Interviewer: The target is a DUF2063 domain-containing protein from Oceanospirillales: MMNTEMLQQLIQKSVAQEQETGQLHQLLQQRLETVERIVQLPEVEALECLYEFVMRYIQQVPQMLEDLHQGAIEAGLLNYVSPILEVVEGFFMAPPEELNEESGLAALMDEAFLAHRLFEEVNDTYIMRVGQPMIPFDMTMSNVIIHSLIGEPFANELEQVVMLAAKGIFGEEKAYEENDKFLAFMDKKENDNLIQIAQRWPCMSTQMGLVGHLQFA

The starting design is a 67-residue minibinder: SAEEERQRELRLALTQRQALQELREQYQIKVEIAADDELRQRFRNRRDDVQEEIDDVEAEIAEIRRR

A model of the two together, with the target as the first chain:
């Protein structure tokens, strides 16, 4: 079981800090036009809508850690997923030196991006084998939006951290094809594969009314 | 029975294909939105890897149906 209580306390502390500094609000104001090229923000209170989106993005991390942990137990993947959970916890508790220069919600946004991206990497390999995500969310648009808020070149540096961490930790053949617990899970799961699982998993940006400008078939 | 097993394999493969097609569409969205050429190329590579998996699953489906 992951210790998410410390993460939740850190989030609450950063919220209080934001009320005094407005640091994240200032950043979001600077990036508002950039984000509006990707998604349609409401005409009134666009900044506050984006702030609430970032807040939910950060606040989802404790729950996603719990969901990933439980999904890994069910699928017999815990030995392979636990190191990823530890890396995510490490982003928040002992962030890399580059992230230590920031504080409050802006720092948490960067750290949450690393977490969500690692979760997305696990989901992608899982989807390729199971036919559904382990965490039942489509993280595509939320990660694109946060990437644009972080901005270049730093967002790409964080992507490199994700790719290296995922590659160095998660051995896909041992986790899936060479894992008897996972294979037994797949055998049981086949009855559920006849149910049309929603083709579009819940998406945080859509749930908050952030409609993408680039809708592709 | 052998027919029941074949139908189970077919159901799994069809479900996999649908999930892979959805994943491919997600990567295509990322390709179209990416602000930077290196990231865009990375998403293209991921999309193409998914397409290769789709091709493999389609071959598996054809094999199952021939049995």
């Amino acid at each position: 079981m992951m210790n998410t209580e410390m993460l939740q306390q850190l989030i609450q502390k950063s919220v209080a800090q934001e009320q005094e500094t407005g640091q994240l609000h200032q950043l979001l104001q600077q990036r508002l036009e950039t984000v509006e090229r990707i998604v349609q923000l409401p005409e009134v209170e666009a900044l506050e809508c984006l702030y609430e989106f970032v807040m939910r993005y950060i606040q989802q991390v404790p729950q996603m850690l719990e969901d990933l942990h439980q999904g890994a137990i069910e699928a017999g993947l815990l030995n392979y997923v636990s190191p990823i959970l530890e890396v995510v916890e490490g982003f928040f508790m002992a962030p890399p030196e580059e992230l230590n220069e920031e504080s409050g919600l802006a720092a948490l946004m960067d750290e949450a991006f690393l977490a969500h991206r690692l979760f997305e990497e696990v989901n992608d390999t899982y989807i390729m084998r199971v036919g559904q995500p382990m965490i039942p969310f489509d993280m595509t648009m939320s990660n694109v939006i946060i990437h644009s808020l972080i901005g270049e070149p730093f967002a790409n540096e964080l992507e490199q951290v994700v790719m290296l961490a995922a590659k160095g930790i998660f051995g896909e053949e041992k986790a899936y094809e060479e894992n008897d617990k996972f294979l037994a899970f797949m055998d049981k799961k086949e009855n559920d594969n006849l149910i049309q699982i929603a083709q579009r998993w819940p998406c945080m940006s859509t749930q908050m009314g952030l409609v993408g400008h680039l809708q592709f078939a | 029975s052998a027919e029941e097993e074949r139908q189970r394999e077919l159901r799994l493969a069809l479900t996999q294909r649908q999930a892979l097609q959805e994943l491919r569409e997600q990567y295509q969205i990322k390709v179209e939105i990416a602000a930077d050429d290196e990231l865009r190329q990375r998403f293209r590579n991921r999309r193409d890897d998914v397409q290769e998996e789709i091709d493999d699953v389609e071959a598996e489906i054809a094999e199952i149906r021939r049995r």

What does the site look like?

Designer: It is mostly helical. The target mixes hydrophobic residues, such as Ile127, Met128, Val144 and Met163, with charged ones, such as Arg117, Glu120 and Asp124. All structures and binding outcomes here are computed, not measured.

Interviewer: The first trial is L39E, in the binder's second helix. What happens?

Designer: It ranks about the same, so the start remains the running best. Neither version has a reliable placement on the target, so contacts offer no explanation.

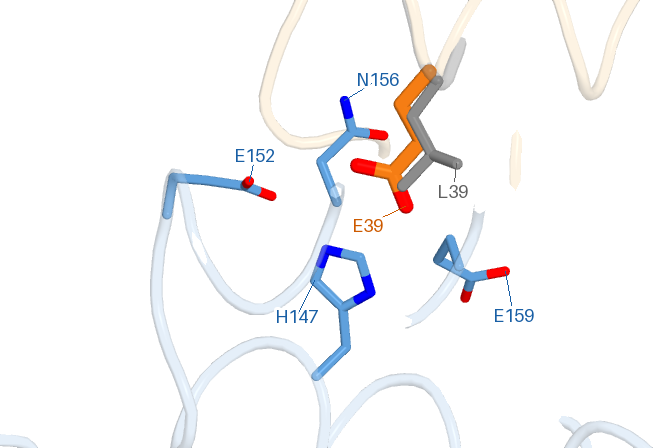
L39E, with the old side chain gray, the new one orange, and target His147, Glu152, Asn156 and Glu159 blue. Dashes in these pictures mark polar contacts in a single prediction; a bond that most other predictions lack is treated as absent in the text.

Interviewer: What about D36N, in the binder's loop?

Designer: The predicted effect is neutral, and the swap is dropped. Asn36 hydrogen-bonds to target Glu152, where the start has no dependable pose, but that bond brings no advantage.

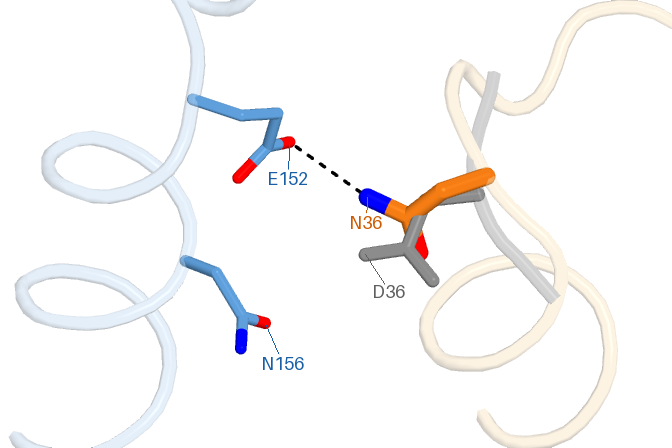
D36N beside target Glu152 and Asn156.

Interviewer: And D36L, at the same position?

Designer: That ranks worse. Neither design docks convincingly, so I can only infer that this loop suits a polar side chain better than a greasy one.

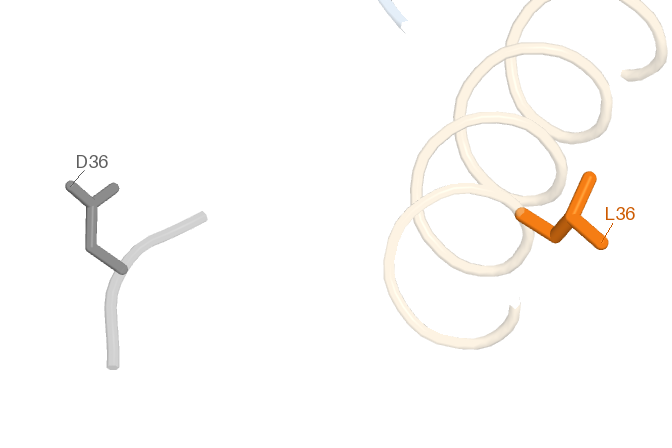
D36L, with the old binder laid onto the new pose and no target residue near enough to draw.

Interviewer: How does R46N fare, in the second helix?

Designer: The ranking hardly moves, and Arg46 stays. A long, positive side chain becomes a short, neutral one, but both poses are too uncertain to interpret.

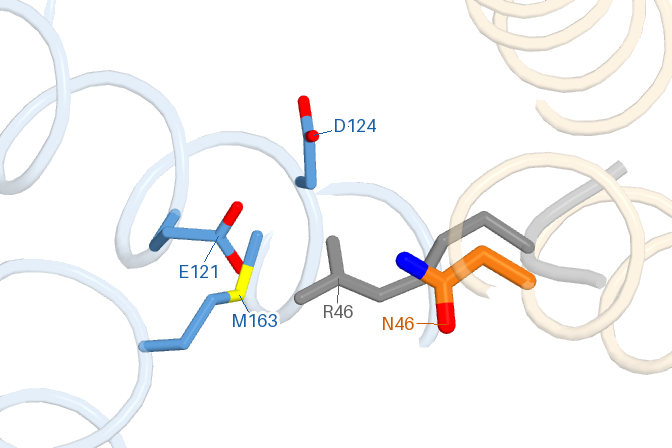
R46N with target Glu121, Asp124 and Met163.

Interviewer: What do R11F and L23M do together, in the first helix?

Designer: They rank level with the start, and neither is kept. Phe11 rests against target Ile197, and Met23 against target Asp124, Ile127 and Met128. Those are plausible hydrophobic pairings, though the start offers no trustworthy contacts for comparison.

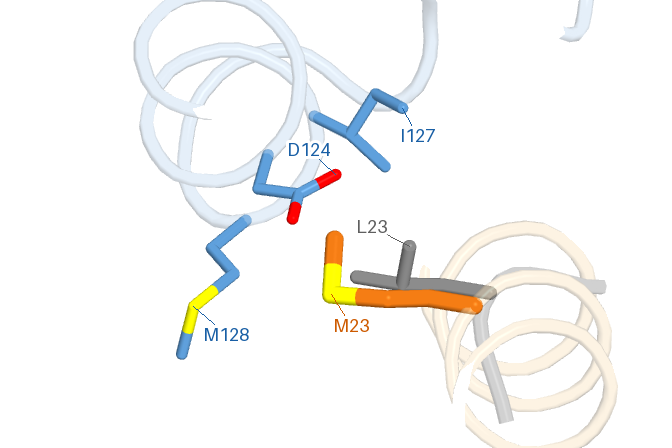
L23M with target Asp124, Ile127 and Met128.

Interviewer: And A19S, also in the first helix?

Designer: The predicted effect is positive, making this the running best. The previously unsettled binder now has a defined pose, with Ser19 lying against target Gly131 and hydrogen-bonding to its backbone. Glycine leaves its backbone accessible, so a small hydroxyl may help locate the helix.

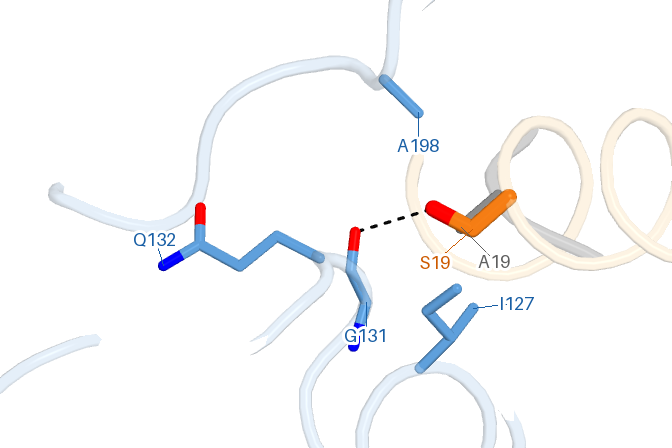
A19S with target Ile127, Gly131, Gln132 and Ala198.

Interviewer: What follows from S19M?

Designer: The design is less likely to bind, by the model, so Ser19 stays. The bond to target Gly131 goes, along with any reliable pose. Methionine is probably too bulky for so close an approach.

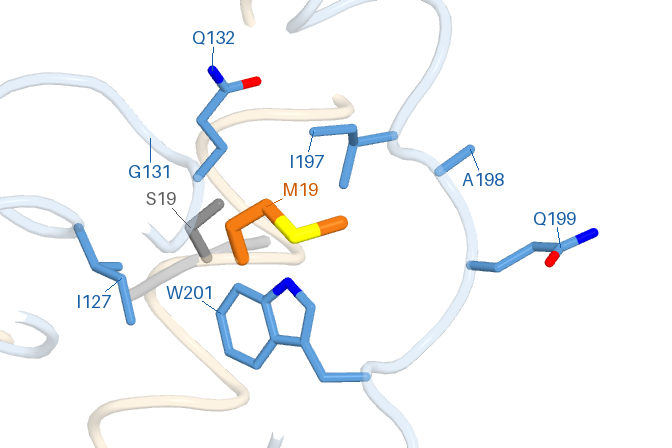
S19M amid target residues including Ile127, Gly131, Gln132 and Trp201.

Interviewer: How about L23K?

Designer: It ranks worse than the running best. Leu23 sits against target Asp124 and Met128, whereas the lysine version has no clear placement. Lysine could in principle pair with the aspartate, but hydrophobic packing seems to matter more.

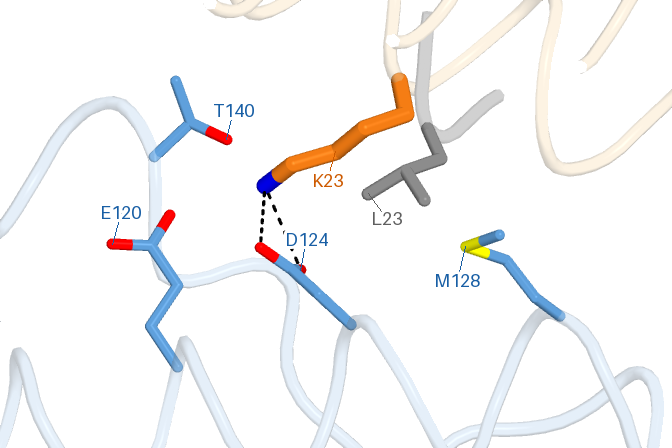
L23K with target Glu120, Asp124, Met128 and Thr140.

Interviewer: And L23N with I29T, both in the first helix?

Designer: This variant is predicted to bind more weakly. Beforehand, Leu23 meets target Asp124 and Met128, and Ile29 meets target Thr140. Afterward, the pose is uncertain. Lost hydrophobic surface is a likely cause, but the trial cannot divide the blame.

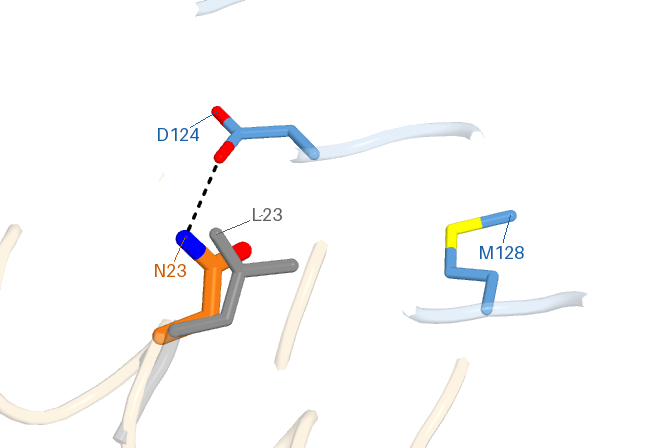
L23N beside target Asp124 and Met128.

Interviewer: What does E53K, a charge reversal in the second helix, do?

Designer: It ranks better and is carried forward. Glu53 lies against target Met128, which Lys53 only grazes in this model. Elsewhere, binder Arg46 gains contact with target Met163, while binder Thr15 and Gln18 lose target Ile195 and Ala198. These mixed changes don't clearly explain the gain.

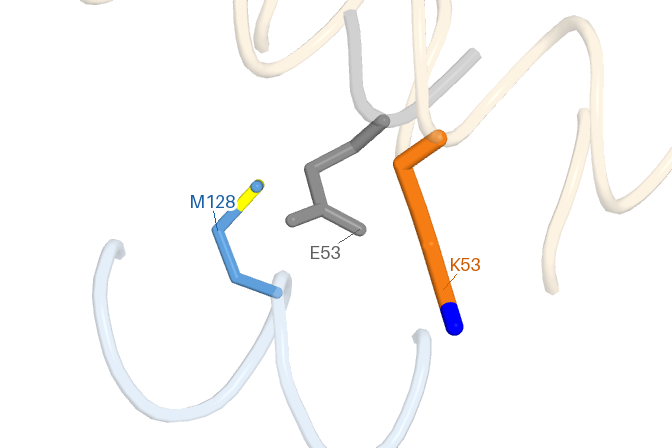
E53K beside target Met128.

Interviewer: What about E32D in the first helix, with F43Y in the second?

Designer: By the model, that design is more likely to bind, and both swaps join the running best. Glu32 leans on target Phe216, while the shorter Asp32 just brushes target Leu214. Tyr43 keeps phenylalanine's contact with target Met163 and adds a hydrogen bond to target Arg117. The new hydroxyl is a plausible reason, but neither swap is tested alone.

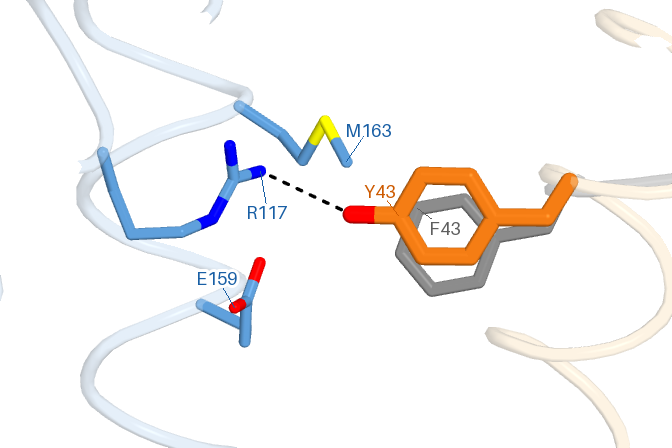
F43Y with target Arg117, Glu159 and Met163.

Interviewer: Back in the loop, how does D36S compare?

Designer: It comes out about even, so Asp36 stays. Aspartate touches target Asn156, and serine has no steady partner, suggesting that contact is dispensable.

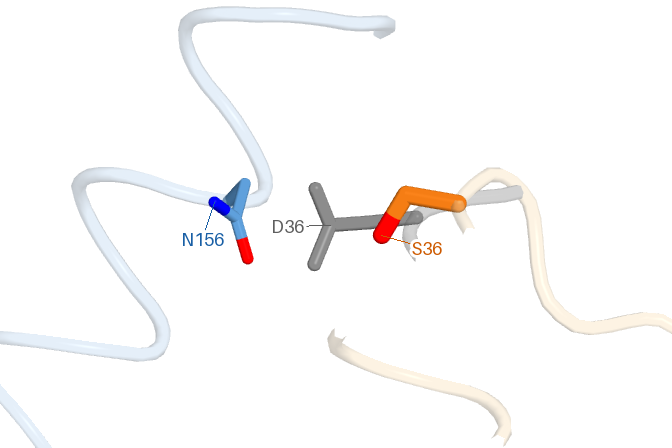
D36S beside target Asn156.

Interviewer: And T15E, in the first helix?

Designer: Predicted binding is essentially unchanged, and Thr15 remains. Both side chains only skim the target around Gly131 and Gln132, and the added charge finds no salt bridge.

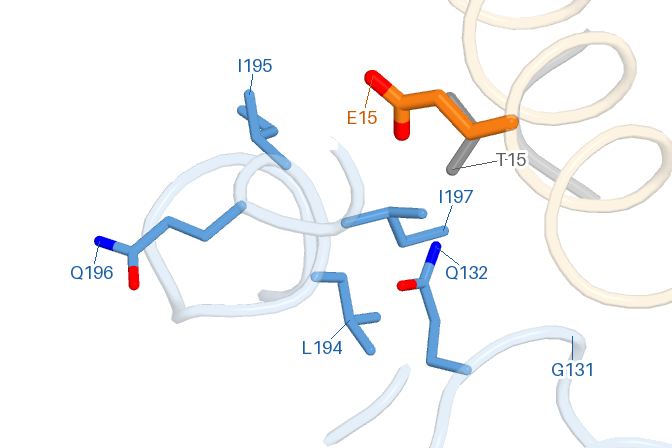
T15E with target residues including Gly131, Gln132, Ile195 and Ile197.

Interviewer: What happens with A34Y, in the loop?

Designer: It is predicted to bind far more tightly and becomes the running best. Ala34 makes no lasting contact, whereas Tyr34 lies against target Val144 and His147. Its binder neighbor Ile33 also gains target Ile38. The large ring probably covers surface that alanine cannot reach, helping seat this end of the binder.

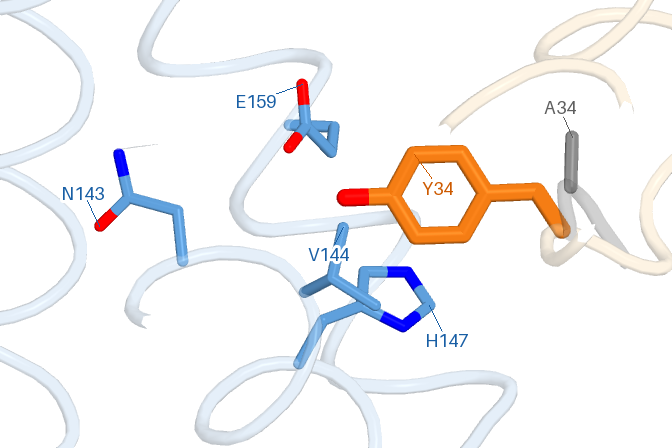
A34Y with target Asn143, Val144, His147 and Glu159.

Interviewer: How about R11I, early in the first helix?

Designer: It ranks about the same and is set aside. Neither arginine nor isoleucine holds a steady target contact here, which may explain the indifference.

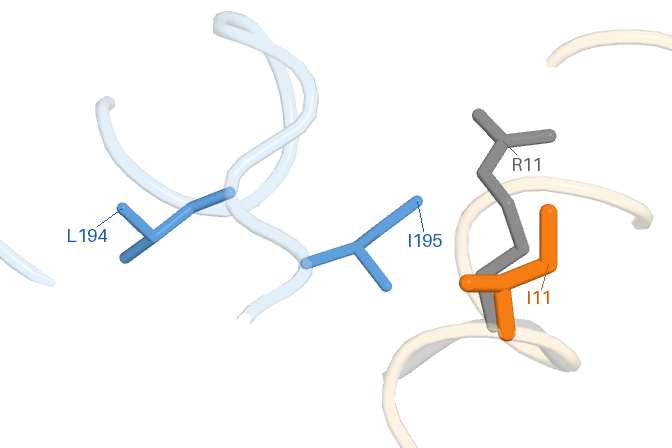
R11I with target Leu194 and Ile195.

Interviewer: And L23E?

Designer: The predicted effect is negative, so Leu23 stays. Leucine nestles against target Asp124, Ile127 and Met128. Glu23 keeps the Ile127 contact and forms a salt bridge with target Arg200, but loses Met128 and brings its negative charge near Asp124. Binder Arg46 also gains a salt bridge with that aspartate. Repulsion and lost packing apparently outweigh the new bridges.

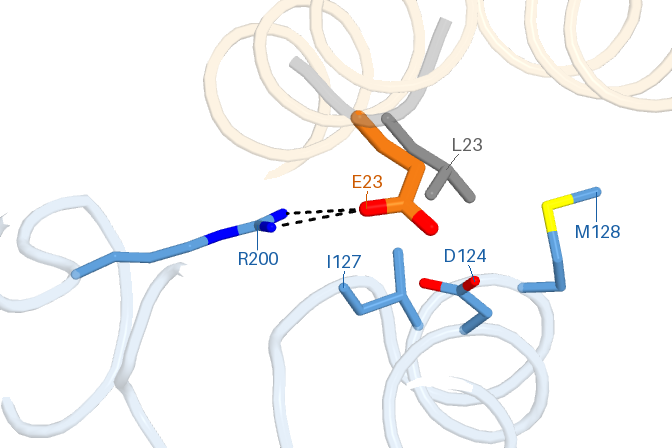
L23E with target Asp124, Ile127, Met128 and Arg200.

Interviewer: What does S19A do, restoring the starting residue?

Designer: The ranking holds steady, and the running best keeps serine. Ala19 gives up the hydrogen bond but fits against target Gly131 and Trp201. With the other swaps in place, small size may matter more than the hydroxyl.

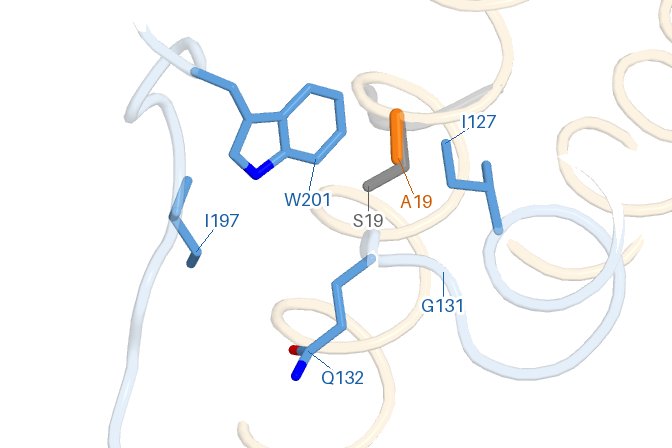
S19A with target residues including Gly131, Gln132 and Trp201.

Interviewer: And E22L, in the first helix?

Designer: There is no real predicted change, so it is not kept. Glu22 only grazes target Arg200. Leu22 settles against target Arg200 and Trp201, and binder Leu39 gains target His147. The contacts don't explain why this extra packing earns nothing.

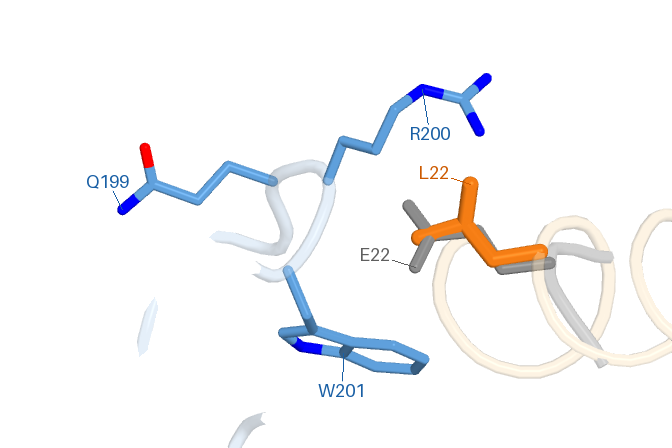
E22L with target Gln199, Arg200 and Trp201.

Interviewer: Which design ranks best overall?

Designer: The one carrying A19S, E32D, A34Y, F43Y and E53K: SAEEERQRELRLALTQRQSLQELREQYQIKVDIYADDELRQRYRNRRDDVQEKIDDVEAEIAEIRRR

It ranks far better than the start, and its interface is predicted with confidence.

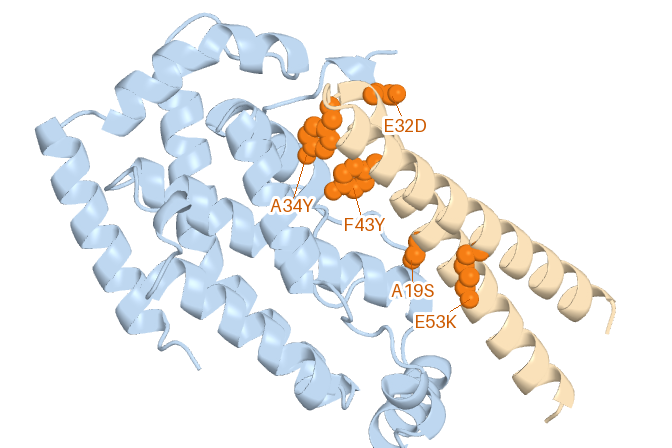
The whole final complex, with the target pale blue, the binder pale orange, and side chains that differ from the start as orange spheres.

Interviewer: So what does this target want from a binder?

Designer: The predictions favor hydrophobic packing in two areas. One is target Val144 and His147, covered by the binder's Tyr34, the largest gain, with binder Ile33 alongside on target Ile38, Met141 and Val144. The other is target Ile127 and Met128, where binder position 23 suits leucine, and possibly methionine. In the final model, binder Leu20, Val50 and Lys53 also surround that Met128, with lysine preferred to glutamate at 53.

Polar contacts accompany the packing. Binder Gln26 and Tyr27 hydrogen-bond to target Asp138 and Asp124, while binder Lys30 and Arg46 form salt bridges with target Glu120 and Glu121, though the trials don't establish their worth. Binder Tyr43 reaches target Arg117 and is favored jointly with binder Asp32. Position 19 needs something small, serine or alanine, opposite target Gly131.

The predictions argue against bulk at binder position 19, either charge at 23, and leucine at 36, as well as making 23 and 29 polar together. The swaps tried at 11, 15 and 22 change little, so an added contact alone is no reason to expect tighter binding.